Editing a nanobody against ribosome-binding factor A

The target is ribosome-binding factor A from an Acidobacteriota bacterium: MVQFRRERLGDQLRVEIADLIQQAVRDPRVGFVTVTEVRMSPDLKHARVYVSILGDEEQTAESFAALQGSRGFLKSQIGHRLKLRYVPQLRFVLDETLDKSARIESLLKETYGEK

The binder starts as this nanobody: QVQLVESGGGLVQAGGSLRLSCAVSGRTSSIYAAGWFRQAPGKEREFVATIRWRSGVTLYADSVKGRFTISRDTAKNMVFLQMNSLKIEDTALYYCAVAVDPNPYRLLTPAGYDYWGQGTQVTVSS

A model of the two together, with the target as the first chain:
């Protein structure tokens, strides 16, 4: 029961956060970011947002820092889009083990649809 | 629905500089990234540089890092490529391209771009 709600919310957040990073976050340091997974805490109050960033080490660090600084903006926008009573706190985590093009392409299709 | 027109190509001596321009018109509100590709005779179109439209973050092919700089003007819908320390190997037809759908890992290949210009020739002589 709680596990279904956790997974469902995590899947929704992945899609919405990916879209917000693409369309709404304006920090100039945010580069080529893919949201790969969102894992919810059991109480649904915290979300780990896994991201993969295309770029060199410096660009990756700058983009990651920019995402961390955007958490308040993202939380506010998520609340509006999903009409959540309680919007989870976001924690970004670098997904350094995900480097396969096929998986990232699949996640992008899930987020933006197939043509 | 998006049209691209490159300019600024020409003949230049090795070690010289050129600045390419690309005017983007049409439905420009959804541009995700803009890039430059090049094609030498008998070779496939290869990645040169790309810029994320909103943020300005850039990526470069290793062969041009430190010599080329991509930039854009979002108010005028222009893309630029400043090419310094040009080498004979940089001789090619240079294409401007725009991606409207976000697909970051495909932006290093031509398949990631939805609209293309006709190209502008850059010839580097010894």
């Amino acid at each position: 029961m709680v596990q279904f709600r956790r997974e469902r919310l995590g899947d929704q957040l992945r899609v919405e956060i990916a879209d917000l990073i693409q369309q709404a976050v304006r920090d100039p340091r945010v580069g080529f970011v893919t949201v790969t997974e969102v894992r919810m805490s059991p109480d649904l109050k915290h979300a780990r947002v896994y991201v993969s960033i295309l770029g060199d080490e410096e660009q990756t660090a700058e983009s990651f820092a920019a995402l961390q600084g955007s958490r308040g903006f993202l939380k506010s926008q998520i609340g509006h889009r999903l009409k959540l009573r309680y919007v989870p706190q976001l924690r970004f985590v670098l997904d350094e083990t995900l480097d396969k093009s096929a998986r990232i392409e699949s996640l992008l299709k899930e987020t933006y649809g197939e043509k | 629905q998006v049209q691209l027109v490159e300019s600024g190509g020409g003949l230049v001596q090795a070690g010289g500089s050129l600045r390419l321009s690309c005017a983007v018109s049409g439905r420009t509100s959804s541009i995700y990234a803009a890039g430059w590709f090049r094609q030498a005779p008998g070779k496939e179109r290869e990645f040169v540089a790309t810029i994320r439209w909103r943020s300005g973050v850039t990526l470069y092919a290793d062969s041009v890092k430190g010599r080329f700089t991509i930039s854009r003007d979002t108010a005028k819908n222009m893309v630029f490529l400043q090419m310094n320390s040009l080498k004979i190997e940089d001789t090619a037809l240079y294409y401007c391209a725009v991606a409207v759908d976000p697909n970051p890992y495909r932006l290093l290949t031509p398949a990631g771009y939805d609209y293309w210009g006709q190209g502008t020739q850059v010839t580097v002589s010894s």

The site spans target strand residues F32 to T34 and S52 to L54, helix residues Q22, P28, Q59 and L98, and loop residues R26, D27, G31 and G55. Numbering is sequential along each chain, with no antibody scheme. All structures and binding outcomes here are computed predictions, not assay results. Each variant is made from the best design so far, called the parent.

1. What do R52M in CDR2 and D101W in CDR3 do to a starting binder whose position on the target is uncertain? The variant scores below the parent and is dropped. It has no reliable pose either, so contacts cannot explain the result.

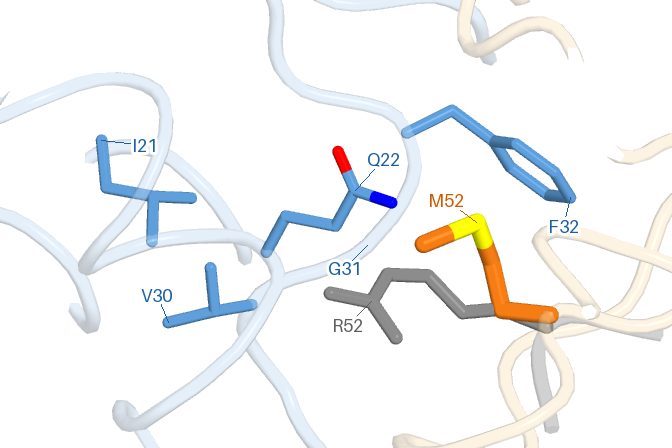
R52M is shown near target Q22, G31 and F32, with the old side chain gray, the new one orange and target residues blue. The close-ups each come from a single predicted structure, whose polar contacts are dashed; some don't hold up in repeat predictions, and the text doesn't count them.

2. What about P104V, at a CDR3 proline with no assignable contacts? Predicted affinity is higher, and this becomes the parent. A defined pose appears, with V104 against target F32, V33 and L54 and its backbone hydrogen-bonded to target T34. Valine probably suits this hydrophobic strand surface, and unlike proline it has a backbone NH to donate.

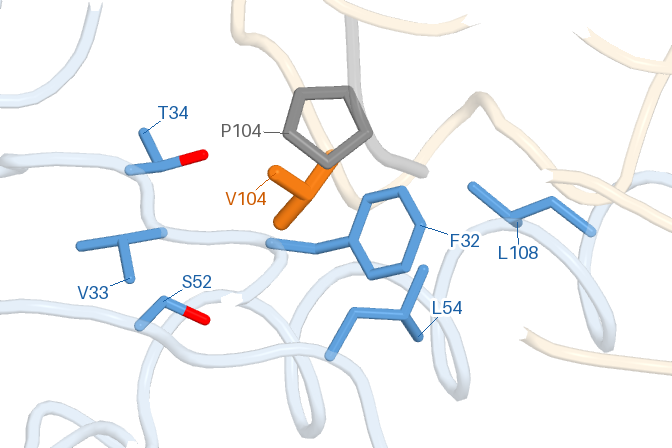
P104V is shown with target F32, V33, T34 and L54.

3. What if V104G is combined with R52D and R54Y? Besides V104's strand contacts, the parent has R52 against target G31 and F32, hydrogen-bonding to the I21 and G31 backbone, and R54 bonding to the target backbone at Q22 and Q23. The variant underperforms badly in silico and cannot be placed reliably. Losing valine's packing may contribute, but no edit is isolated.

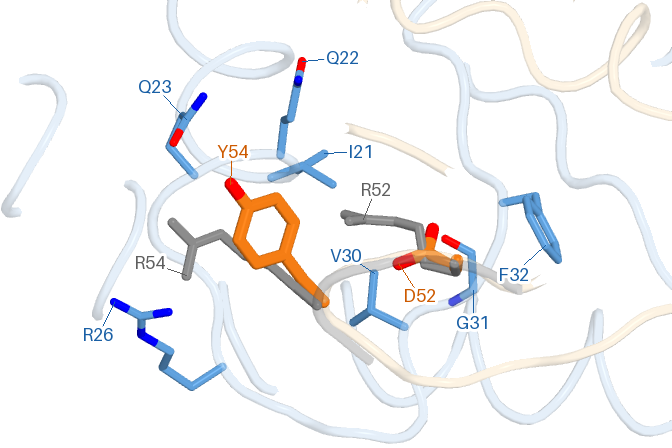
R54Y and R52D are laid onto the parent's pose near target Q22, Q23, G31 and F32.

4. How do Y32M and I51M fare? Binder Y32, in CDR1, rests on target Q22 and hydrogen-bonds to the V33 backbone, while I51 only grazes target F32. Predicted affinity is far lower, and the pose becomes uncertain. The ring at 32 may matter, though I51M could share responsibility.

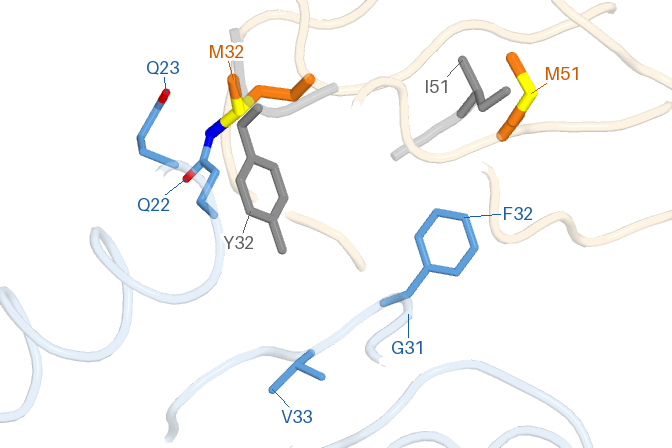
Y32M and I51M are shown with target Q22, F32 and V33.

5. What happens when Y32L replaces that same tyrosine and P102K replaces a CDR3 proline whose backbone bonds to target T34? The pair is expected to hurt greatly. Again no dependable pose emerges, which fits a need for an aromatic residue at 32, or for proline to shape CDR3.

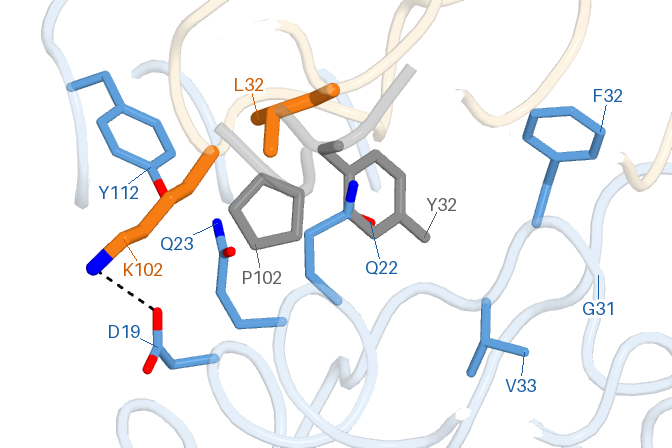
P102K and Y32L are shown with target D19, Q22 and V33.

6. Does Y105K matter, given that this CDR3 tyrosine lies against target A102? Predicted affinity is about unchanged, so the parent stays. Lysine reaches target L98 instead, and binder L59 meets target G55, apparently an even trade.

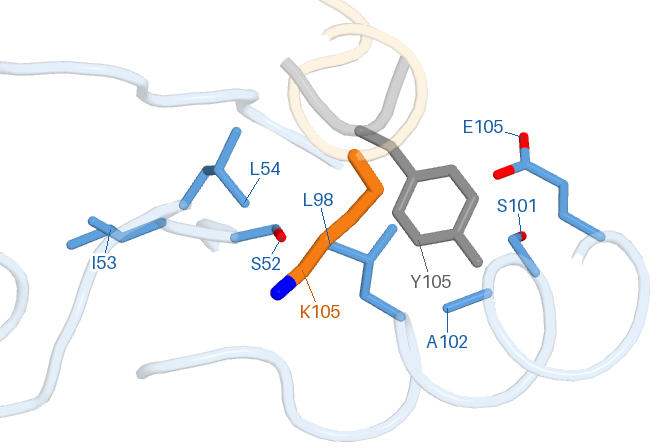
Y105K is shown with target L98 and A102.

7. What comes of Y32F with R52N? The tyrosine bonds to the target backbone at V33, and the arginine at I21 and G31. The variant is predicted to bind much more tightly, and both edits are kept. Binder F32 contacts target Q22 and F32, while N52 retains the G31 bond and the contact with target F32. Binder V104 gains packing against target T34 and S52, and L107 against L54. The smaller side chains may let the binder settle closer, though neither edit can be credited alone.

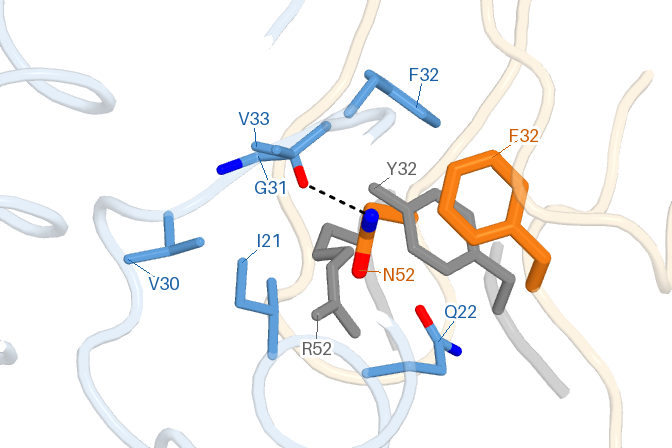
R52N and Y32F are shown with target Q22, G31 and F32.

8. How do V57G, Y105K and D114A act together? V57 in CDR2 covers target G31 and F32, Y105 now touches target T36 and hydrogen-bonds to S52, and D114 in CDR3 has no lasting contact. The variant scores below the parent. The pose shifts, G57 hardly reaches the target, and K105 moves to target L98. Binder S55 loses its hold on target P28 and V30, and a new salt bridge from binder K65 to target D56 seems insufficient compensation.

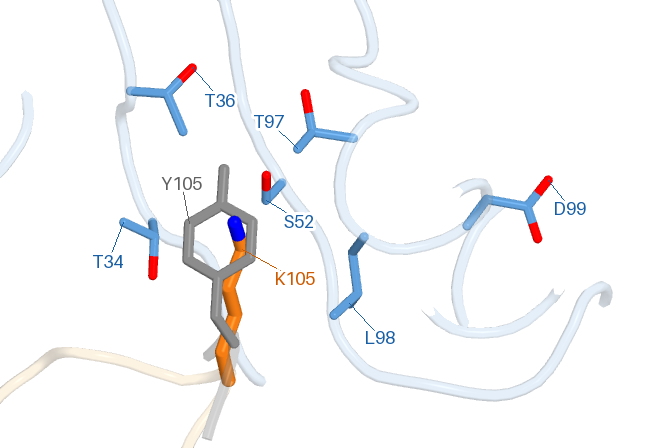
Y105K is shown with target T36, S52 and L98.

9. What about V104I and L107R, at CDR3 residues that both lie on target F32 and L54? Predicted affinity is far lower. Both replacements still touch that patch, but the binder shifts, losing the hydrogen bonds from P102 to target T34 and from Y105 to target S52. Extra bulk, or a charge on a hydrophobic surface, may be the cause.

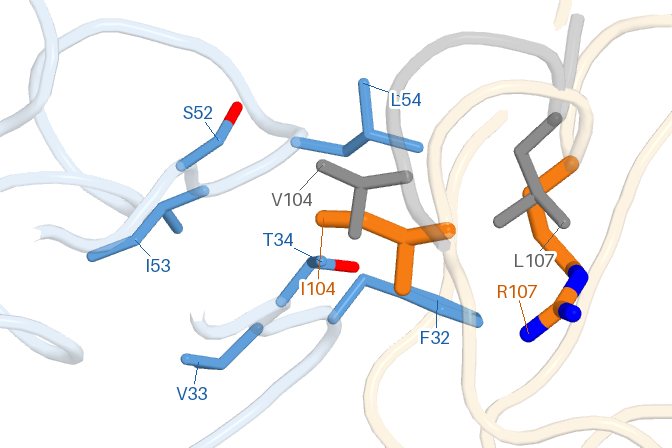
V104I and L107R are shown with target F32, T34 and L54.

10. What follows from A33D, P102L and Y105S? A33 in CDR1 brushes target F32, P102 bonds to target T34, and Y105 contacts target T36 and S52. The variant is predicted to bind more weakly. L102 keeps the backbone bond and reaches target Q22, S105 touches target L98, and D33 presses on target F32. A carboxylate beside that ring may be costly, as may the loss of the hydrogen bonds from binder N52 and S55.

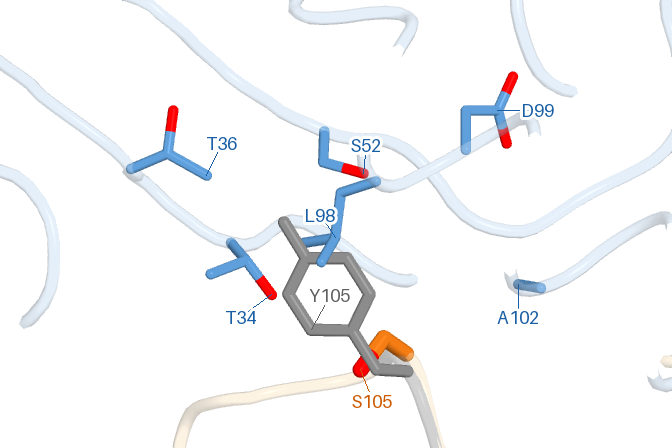
Y105S is shown with target T36, S52 and L98.

11. What does V57G do alone, taking the valine off target G31 and F32? It is expected to hurt greatly. Glycine makes only faint contact, and although binder K65 again pairs with target D56, binder V104 loses its packing and Y105 its hydrogen bond at target S52. In this parent, valine seems to steady the wider interface.

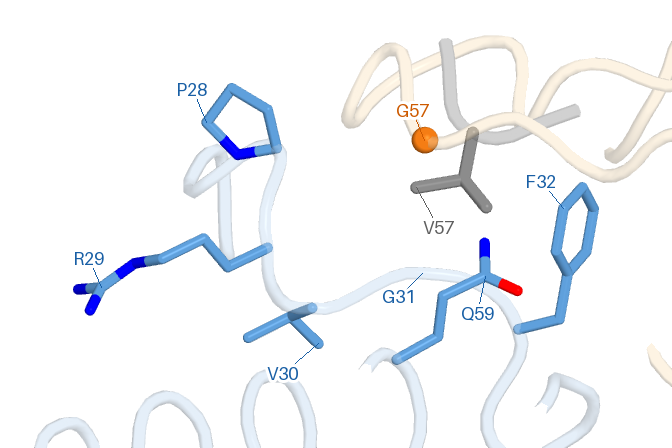
V57G is shown with target P28, G31 and F32.

12. And R54G alone? This CDR2 arginine bonds to the target backbone at Q22, Q23 and V25, while lying near the like charge of target R26. The variant scores far below the parent. G54 only skims target Q22, and the pose shifts. Binder F32 and N52 gain hydrogen bonds to Q22, which apparently do not repay the lost bonds and packing here.

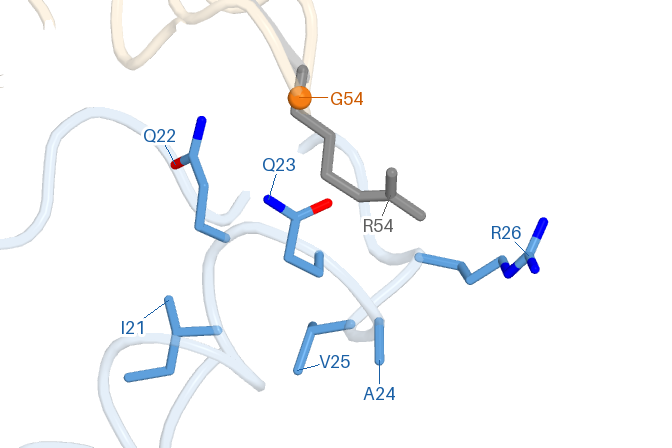
R54G is shown with target Q22, Q23, V25 and R26.

13. How does S55I fare, where the CDR2 serine touches target P28 and bonds to the V30 backbone? It is predicted to bind far more weakly. Isoleucine meets target R26 and P28 but has no hydroxyl for that bond, and binder L59, V104 and Y105 lose strand contacts. A small polar residue probably fits this spot better.

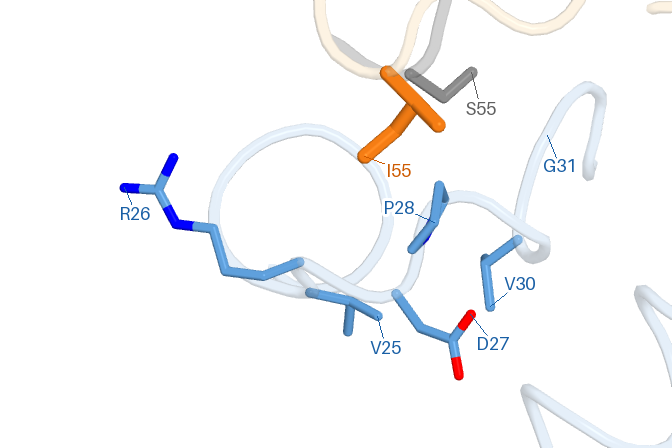
S55I is shown with target R26, P28 and V30.

14. What is the effect of L59N, at a CDR2 leucine spanning target F32 and L54? The variant underperforms in silico. Asparagine keeps only the L54 contact, and binder S55 loses its bond to target V30. A polar amide is likely a poorer cover for this hydrophobic pair.

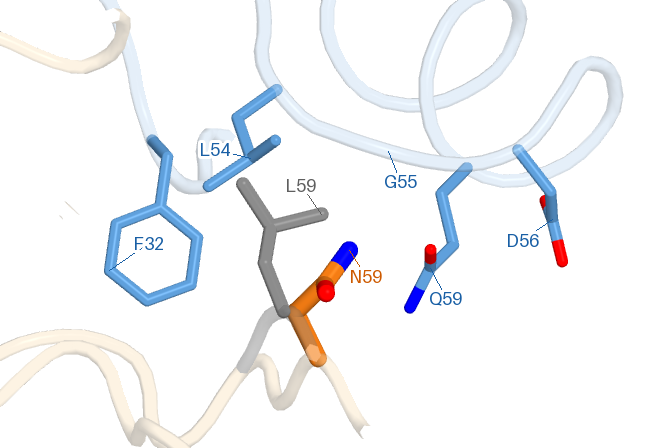
L59N is shown with target F32 and L54.

15. What happens when R54G, V57G and Y105K come together? In the parent, R54 bonds to the target backbone around Q23, V57 covers target G31 and F32, and Y105 contacts target T36 and S52. The variant outperforms the parent in silico, and all three edits are kept. In a shifted pose, both glycines make little contact, while K105 lies on target L98 and hydrogen-bonds to the I53 backbone. Binder F32 and N52 gain bonds to target Q22, and S55 switches its bond from target V30 to G31. Each glycine edit alone is expected to hurt greatly, and Y105K is neutral in an earlier parent, so the gain probably reflects a new fit reached jointly.

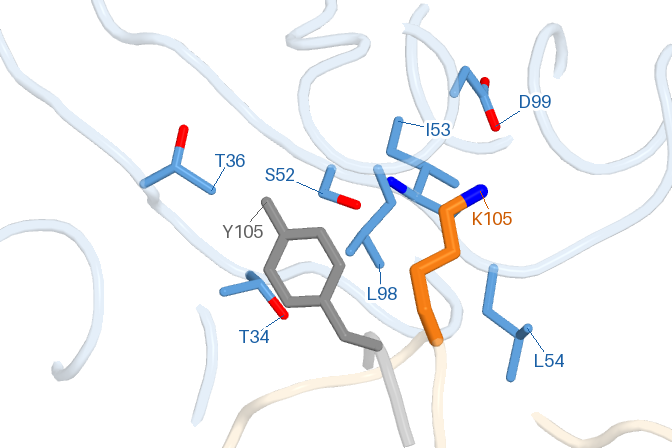
Y105K is shown with target S52, I53 and L98.

Variant 15 is the best design overall and is predicted to bind far more tightly than the start. It carries Y32F, R52N, R54G, V57G, P104V and Y105K: QVQLVESGGGLVQAGGSLRLSCAVSGRTSSIFAAGWFRQAPGKEREFVATINWGSGGTLYADSVKGRFTISRDTAKNMVFLQMNSLKIEDTALYYCAVAVDPNVKRLLTPAGYDYWGQGTQVTVSS

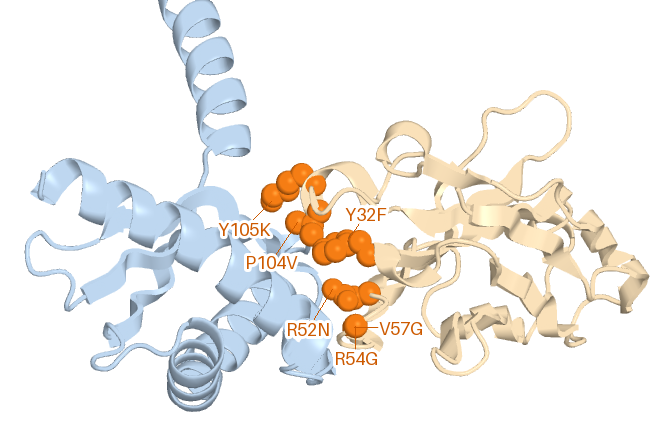
The final complex shows the target in pale blue and the binder in pale orange, with side chains that differ from the start as orange spheres.

The predictions favor a binder that covers target F32 and L54 with hydrophobic side chains and hydrogen-bonds around them. Binder V104 is central, supported by T50, L59, L107 and L108, while the backbones of P102 and V104 hold target T34. Near target Q22 and G31, the favored binder residues are phenylalanine at 32 and small polar side chains at 52 and 55. Lysine at 105 is favored in company with glycines at both 54 and 57.

The predictions argue against either glycine alone, a bulky hydrophobe at 55 and a polar amide at 59. Less certainly, because those edits come in groups, they also disfavor losing the ring at binder 32, changing the size of V104 and placing charge against target F32 from positions 33 or 107.